The binder covers a surface of the target built mostly from β-strands: an exposed strand near the N-terminus, a hydrophobic patch beside it, and a rim of polar and aromatic side chains. The target is a DUF961 domain-containing protein from Bacillota, and the binder is a 73-residue minibinder. All structures and effects on binding described here are computed, not measured.

Target sequence: MELKFVVPNMEKTFGNLEYAGENEVVQRRINGRMTAVSRSYNLYSDVQRADDIIVVLPAEAGEKHFQPEQKVKLINPRITAEGYKIGTRGFTNYILLADDMLPAENK

Starting binder sequence: SEADKVIKDFVNFVKKEIKKEKEEDKEKAKKIYYMFLYALTIPMNGREVTLSDKEHEKLAKKLEKVYKEIFGD

The predicted pose of the binder on its target:
């Protein structure tokens, strides 16, 4: 089975998500200028308390500046696979992607 | 049924990934389990398949058995 993506039940998998801070900005030098490609953020899940949850957003979503512990929601969340190697052994990182991240408000 | 075959294939995929990762990082292997436990839409033959509520529950029950088998809970 080739895994392209999995759409999780967000409520059961992650429950309520809270903003925990910036994680990483992936940049690429394009014509001598550093350009953001993606931005990732740390989130806290009240269901998966053991570790921070990292979500990766495209640069088109812009910079996100939330208050610590502010409740957030993800737009079009999905889990995908990214392969890597340690020596000759192959491994997979499972990455939570979303198109955007917004305040979780009842509207 | 088609849903049963999709669920079986996905459970086997998750089981293989968890076993592989457990050798290097037991906590990462548990994260993989939790990320997929409540999968709603999963891939099948180049397409995505969205599970019904009953199929969703069946998948979760099978993955819980995989977790217990691998981690001994």
């Amino acid at each position: 089975m080739e895994l392209k993506f999995v759409v999780p039940n967000m409520e059961k998998t992650f429950g309520n998500l809270e903003y925990a801070g910036e994680n990483e900005v992936v940049q690429r030098r394009i014509n001598g200028r550093m350009t953001a490609v993606s931005r990732s953020y740390n989130l806290y899940s009240d269901v998966q308390r053991a570790d921070d949850i990292i979500v990766v957003l495209p640069a088109e979503a812009g910079e996100k500046h939330f208050q610590p512990e502010q409740k957030v929601k993800l737009i079009n969340p999905r889990i995908t696979a990214e392969g890597y190697k340690i020596g000759t052994r192959g491994f997979t990182n499972y990455i939570l992607l979303a198109d955007d991240m917004l305040p979780a408000e009842n509207k | 049924s088609e849903a049963d075959k999709v669920i079986k294939d996905f459970v086997n995929f998750v089981k293989k990934e968890i076993k592989k990762e457990k050798e290097e990082d037991k906590e990462k292997a548990k994260k993989i389990y939790y990320m997929f436990l409540y999968a709603l839409t999963i891939p099948m033959n180049g397409r995505e398949v969205t599970l019904s509520d009953k199929e969703h529950e069946k998948l979760a029950k099978k993955l819980e058995k995989v977790y217990k088998e691998i981690f001994g809970d």

In the starting model, the binder's first two helices lie over target Leu3, Val6, Ile79 and Tyr94, while its first strand pairs with the target backbone at Val7. Each mutant is made from the best design so far, the template, and compared with it.

## Mutant 1: F10Y, K28H, I32T, F36D

Binder Phe10 touches target Met1 and Val6, Ile32 rests on target Tyr94, and Phe36 sits among target Leu3, Val6, Ile79 and Tyr94. Binder Lys28 hydrogen-bonds to target Tyr84, Asn93 and the Thr92 backbone.

Predicted affinity is far lower, and the mutant cannot be placed reliably on the target. Burying an aspartate in the hydrophobic patch is a likely cause, though its effect cannot be separated from the other mutations.

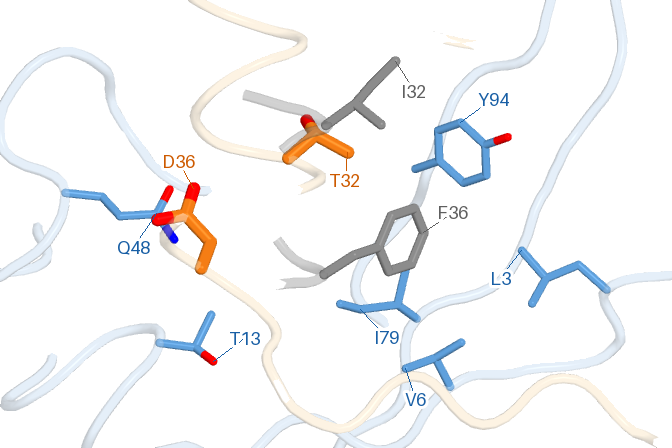
F36D and I32T, overlaid on the template's pose, with old side chains in gray, new ones in orange and target residues, including Leu3, Val6, Ile79 and Tyr94, in blue. These views use one predicted model apiece and draw its polar contacts as dashes; the text counts only contacts that most of the models share.

## Mutant 2: K28F

Here binder Lys28, on the second helix, changes alone, exchanging the amine that bonds to target Tyr84, Thr92 and Asn93 for an aromatic ring.

The result is lower predicted affinity, with no dependable binding geometry. A phenylalanine side chain cannot donate those hydrogen bonds, which suggests that this spot needs a polar partner despite the nearby tyrosines.

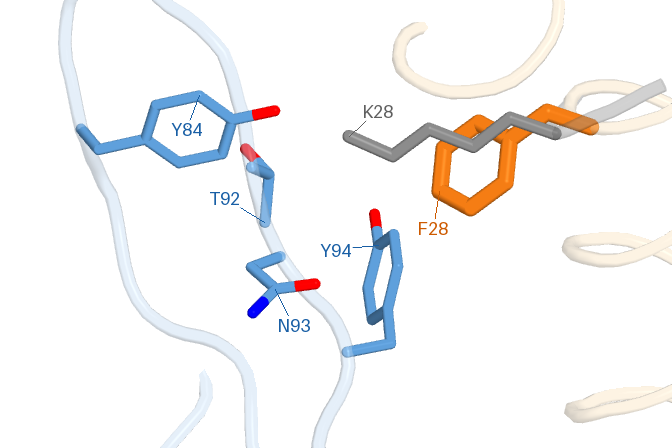
K28F beside target Tyr84, Thr92, Asn93 and Tyr94.

## Mutant 3: E24F, Y38F, P43G, H56V

Binder Glu24 forms a salt bridge with target Arg89 and touches Phe91. Binder Tyr38 bonds through its backbone to target Asn9 and leans on Lys12. Binder Pro43 contacts target Leu3, and His56 grazes target Asn9 and Lys12.

This combination has much lower predicted affinity, and its position on the target is uncertain. Glycine may loosen the binder's first strand, but any of the mutations could contribute.

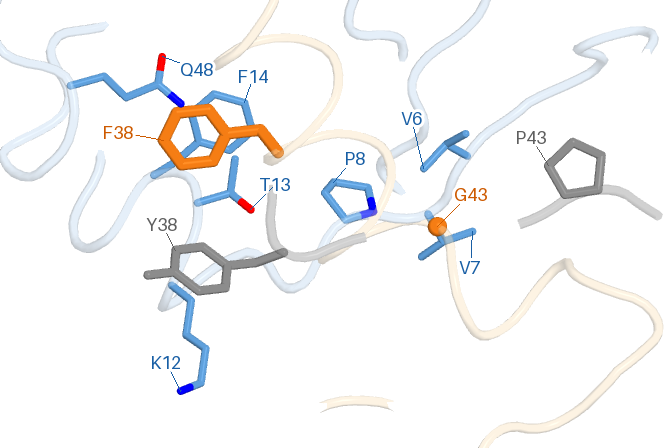
Y38F and P43G, overlaid on the template's pose, near target Val6, Val7, Pro8, Lys12 and Thr13.

## Mutant 4: P43Y

Binder Pro43, which lies in the first strand against target Leu3, becomes tyrosine.

Predicted affinity falls a long way, and no trustworthy complex emerges. The large ring may fit poorly where the strands meet, although there are no contacts to confirm it.

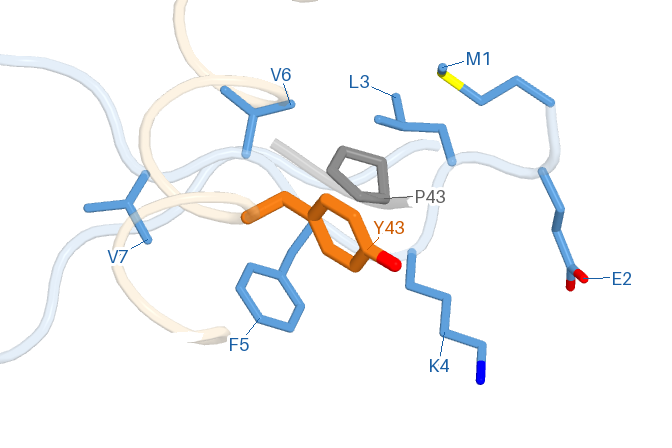
P43Y, overlaid on the template's pose, alongside target Met1 through Val7.

## Mutant 5: D9N, E17Q, I32T, H56Y

On the binder's first helix, Asp9 touches target Met1 and Glu17 hydrogen-bonds to target Tyr94. Binder Ile32 meets that same tyrosine, while His56 lies at the fringe by target Asn9 and Lys12.

The mutant comes out far lower in predicted affinity and has no well-defined placement. Disturbing the surroundings of target Tyr94 is one plausible reason. I32T was also in mutant 1, but neither mutant isolates it.

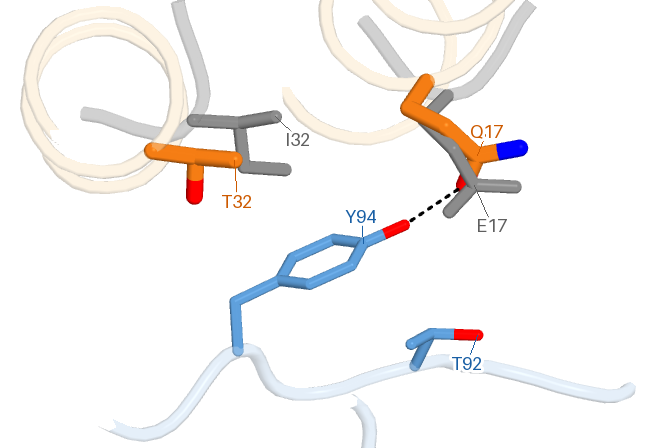
E17Q and I32T near target Thr92 and Tyr94.

## Mutant 6: E21T

Binder Glu21, on the first helix, only brushes target Phe91 and is replaced by the shorter, neutral threonine.

Predicted affinity is essentially unchanged, so the template stays. Thr21 makes no lasting contact. Elsewhere, binder Phe13 gains a contact with target Met1, while binder Lys28 and Lys31 lose their links to target Thr92 and Asp51, respectively. The glutamate seems to contribute little.

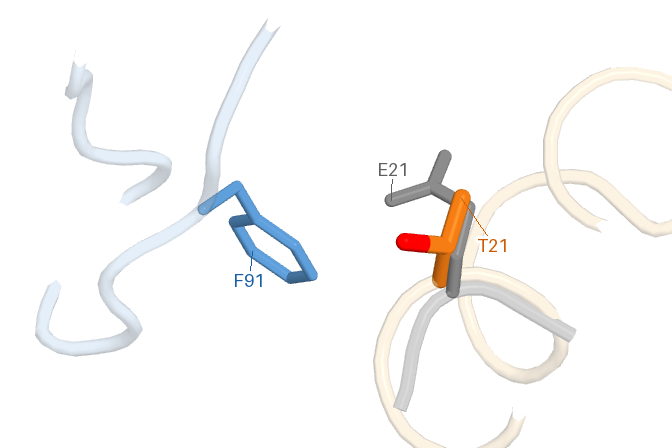
E21T next to target Phe91.

## Mutant 7: P43A

Alanine replaces binder Pro43, removing the ring that touches target Leu3 and freeing a backbone NH.

Much lower predicted affinity follows, without a reliable bound arrangement. Since a small residue fares as poorly as tyrosine, bulk alone cannot explain the sensitivity of this position.

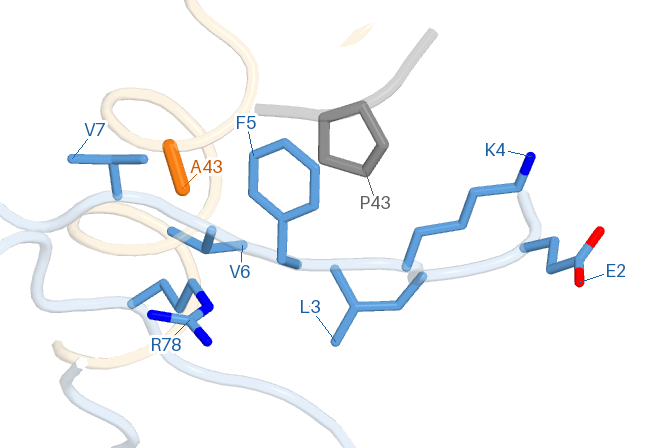
P43A, overlaid on the template's pose, with target Glu2 through Val7 and Arg78.

## Mutant 8: E24G

This mutation removes the side chain of binder Glu24, the first-helix partner of target Arg89 and Phe91.

Predicted affinity stays about level, and the mutation is not kept. Gly24 has no steady partner. Binder Glu21 picks up a hydrogen bond to the target Thr92 backbone, while binder Phe10 and Ile42 lose contact with target Met1 and Val6, respectively. The salt bridge appears dispensable, as exposed ion pairs often are.

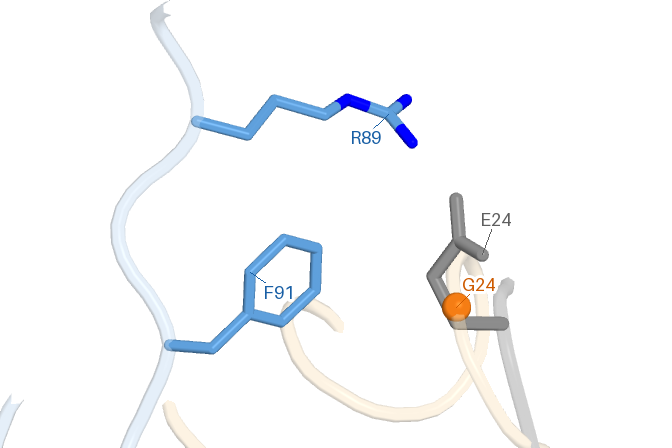
E24G opposite target Arg89 and Phe91.

## Mutant 9: H56Q

Binder His56, on the third helix, makes only glancing contact with target Asn9 and Lys12. It becomes glutamine.

Predicted affinity is higher, and this mutant becomes the template. Gln56 hydrogen-bonds to target Asn9, probably because a flexible amide can reach a geometry that the histidine ring cannot. Binder Pro43 also gains contact with target Phe5, while Ile42 loses target Val6.

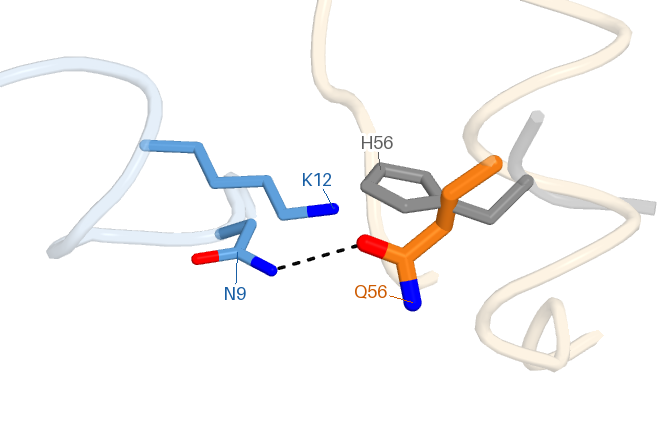
H56Q beside target Asn9 and Lys12.

## Mutant 10: P43L

In the template carrying Gln56, binder Pro43 rests against target Phe5. Leucine puts a larger aliphatic group there.

The mutation sharply lowers predicted affinity and leaves the binding mode unresolved. Hydrophobicity is apparently not enough here, even next to an aromatic ring.

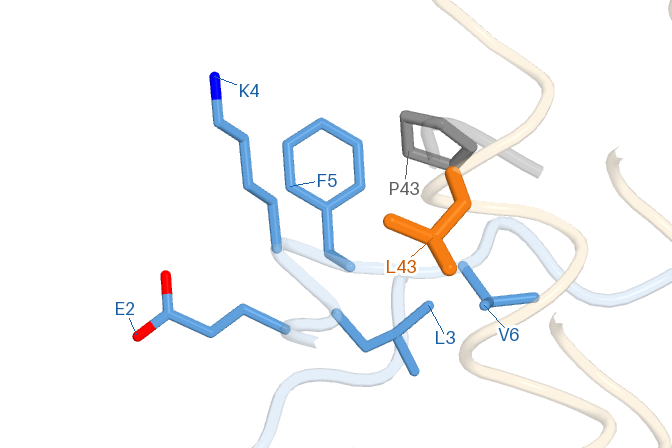
P43L, overlaid on the template's pose, along target Glu2 through Val6.

## Mutant 11: A39R

Binder Ala39 sits in the loop before the first strand, lightly touching target Val6, Val7, Pro8 and Asn9. Arginine adds length and a positive charge.

Predicted affinity is far below the template's, and the complex is too uncertain to read. The neighbouring binder residues bond to the target backbone, so there is probably little room for a large charged group.

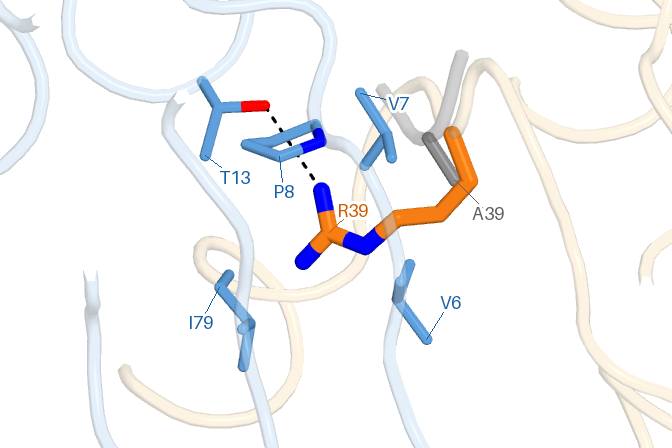
A39R among target Val6, Val7, Pro8, Thr13 and Ile79.

## Mutant 12: P43E

Binder Pro43, still in contact with target Phe5, is changed to glutamate.

This gives higher predicted affinity, and P43E joins H56Q in the template. Glu43 makes main-chain hydrogen bonds with target Lys4 and Phe5 and lies against both. Binder Phe10 and Met44 gain contact with target Leu3, and binder Asp9 with target Met1.

Replacing proline frees an NH that can extend the strand pairing, but tyrosine, alanine and leucine offer that too. Glutamate may differ because attraction to target Lys4 helps hold the strand in register.

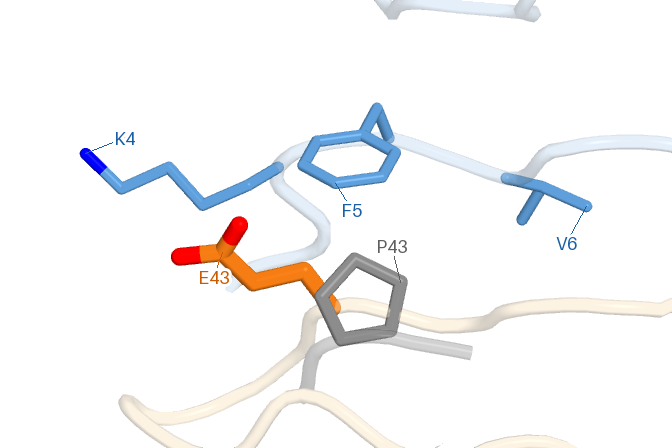
P43E against target Lys4, Phe5 and Val6.

## Mutant 13: L40E

Binder Leu40, in the first strand, pairs with the backbone of target Val7 and touches Val7 and Asn9. It too becomes glutamate.

There is no appreciable change in predicted affinity, and the template is retained. Glu40 keeps the backbone pairing, touches target Pro8 and hydrogen-bonds to Asn9, but binder Gln56 loses its own bond to that asparagine. The exchange may simply cancel out.

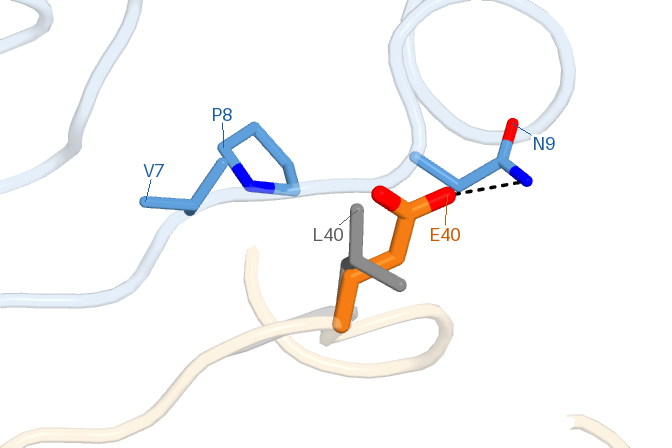
L40E near target Val7, Pro8 and Asn9.

## Mutant 14: F13Y, E24R, Y38A, L40E

Binder Phe13 lies on target Leu3 and Tyr94, and binder Glu24 meets target Arg89 and Phe91. Binder Tyr38 and Leu40 bond to the backbone of target Asn9 and Val7, respectively, with Tyr38 also touching target Lys12.

Together these mutations raise predicted affinity, and all four enter the template. Tyr13 keeps the ring's contacts, reaches target Met1 and adds a hydrogen bond to Tyr94. Arg24 hydrogen-bonds to target Tyr84 and lies along Ile86 and Phe91. Ala38 retains the earlier contacts and adds a backbone bond to target Thr13, while Glu40 preserves the strand pairing. Binder Glu17, Lys20 and Lys31 also engage target Thr92, Phe91 and Asp52, respectively.

Tyrosine and arginine both combine packing surface with a polar tip, which plausibly suits the rim of the patch. No single mutation can take the credit, however, and L40E alone was neutral.

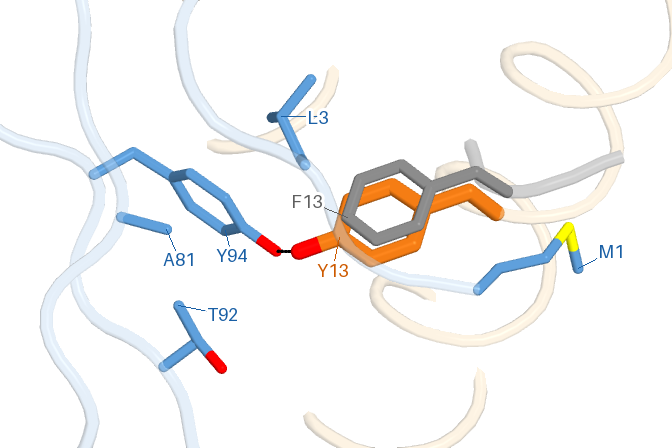
F13Y with target Met1, Leu3, Ala81, Thr92 and Tyr94.

## Mutant 15: F36V

Binder Phe36 reaches from the second helix to target Leu3, Val6, Ile79 and Tyr94. Valine is also hydrophobic but much shorter.

Predicted affinity is lower, so phenylalanine stays. Val36 only just reaches target Ile79, probably leaving the patch underfilled. Binder Glu40 gains contacts with target Pro8 and Asn9, but binder Lys20, Lys31 and Leu37 lose theirs with target Phe91, Asp52 and Thr13.

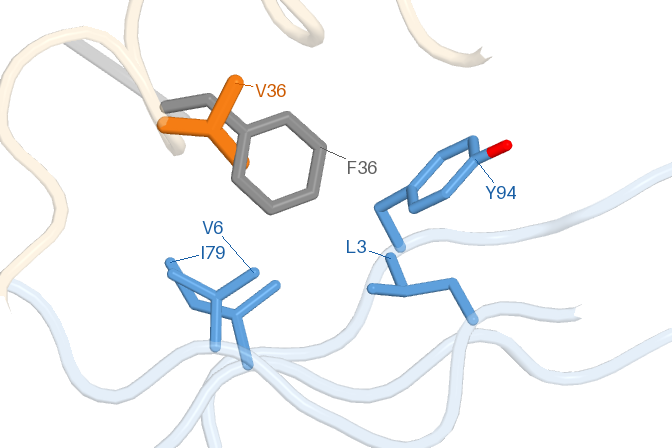
F36V facing target Leu3, Val6, Ile79 and Tyr94.

## Mutant 16: M44R

Binder Met44, at the end of the first strand, touches target Leu3 and is replaced by arginine.

The mutant has lower predicted affinity and is not carried forward. Arg44 keeps the Leu3 contact and forms a salt bridge with target Glu2 and a hydrogen bond to its backbone, while binder Leu37 loses target Thr13. These contacts do not readily explain the decline, though the cost of desolvating the charges may play a part.

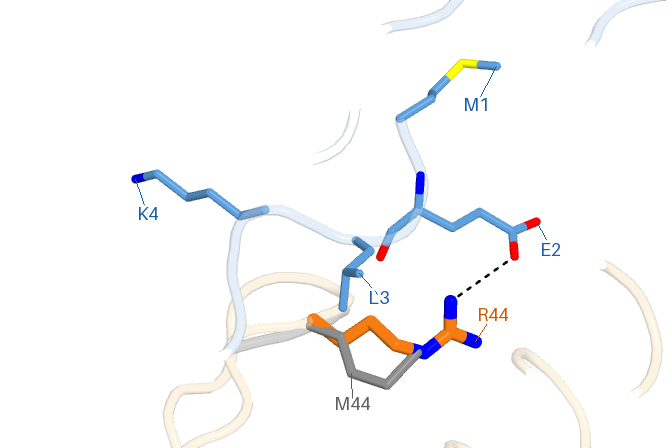
M44R beside target Met1, Glu2, Leu3 and Lys4.

## The resulting design and what the target favors

The best design is mutant 14, which carries F13Y, E24R, Y38A, L40E, P43E and H56Q. Its predicted affinity is far higher than that of the starting binder, and its interface is modelled with confidence.

Final binder sequence: SEADKVIKDFVNYVKKEIKKEKERDKEKAKKIYYMFLAAETIEMNGREVTLSDKEQEKLAKKLEKVYKEIFGD

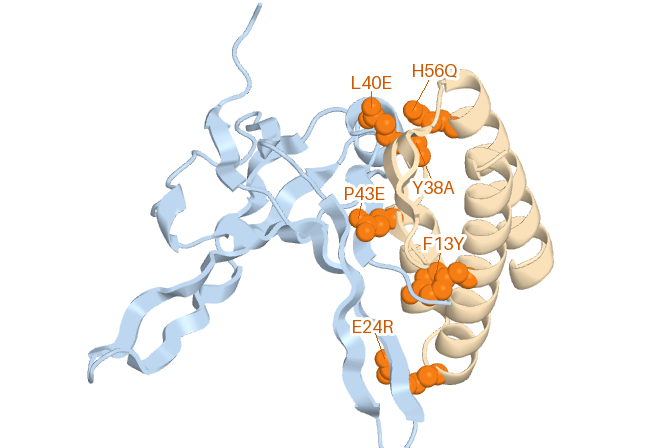
The whole final complex, with the target in pale blue, the binder in pale orange and side chains that differ from the start as orange spheres.

The predictions favor a binder that fills the hydrophobic patch and pairs with the target's N-terminal strand. Over target Leu3, Val6, Ile79 and Tyr94, they prefer a large hydrophobic residue, Phe36, accompanied by binder Phe10, Tyr13, Ile32 and Met35. Along the strand, binder positions 38, 40, 41, 43 and 45 supply backbone hydrogen bonds. Alanine is preferred to arginine at binder position 39, and glutamate is the best residue tried at 43, where the final model shows a salt bridge to target Lys4.

At the rim, the models favor hydrogen-bonding side chains: binder Lys28 for target Tyr84 and Asn93, and binder Gln56 for target Asn9. Binder Tyr13 and Arg24 fit this pattern, though they were tested only within a group. Binder positions 21, 24 and 40 tolerate the single changes tried. The predictions argue against shrinking binder residue 36, or placing phenylalanine at 28, tyrosine, alanine or leucine at 43, or arginine at 39 or 44, even though Arg44 gains a salt bridge.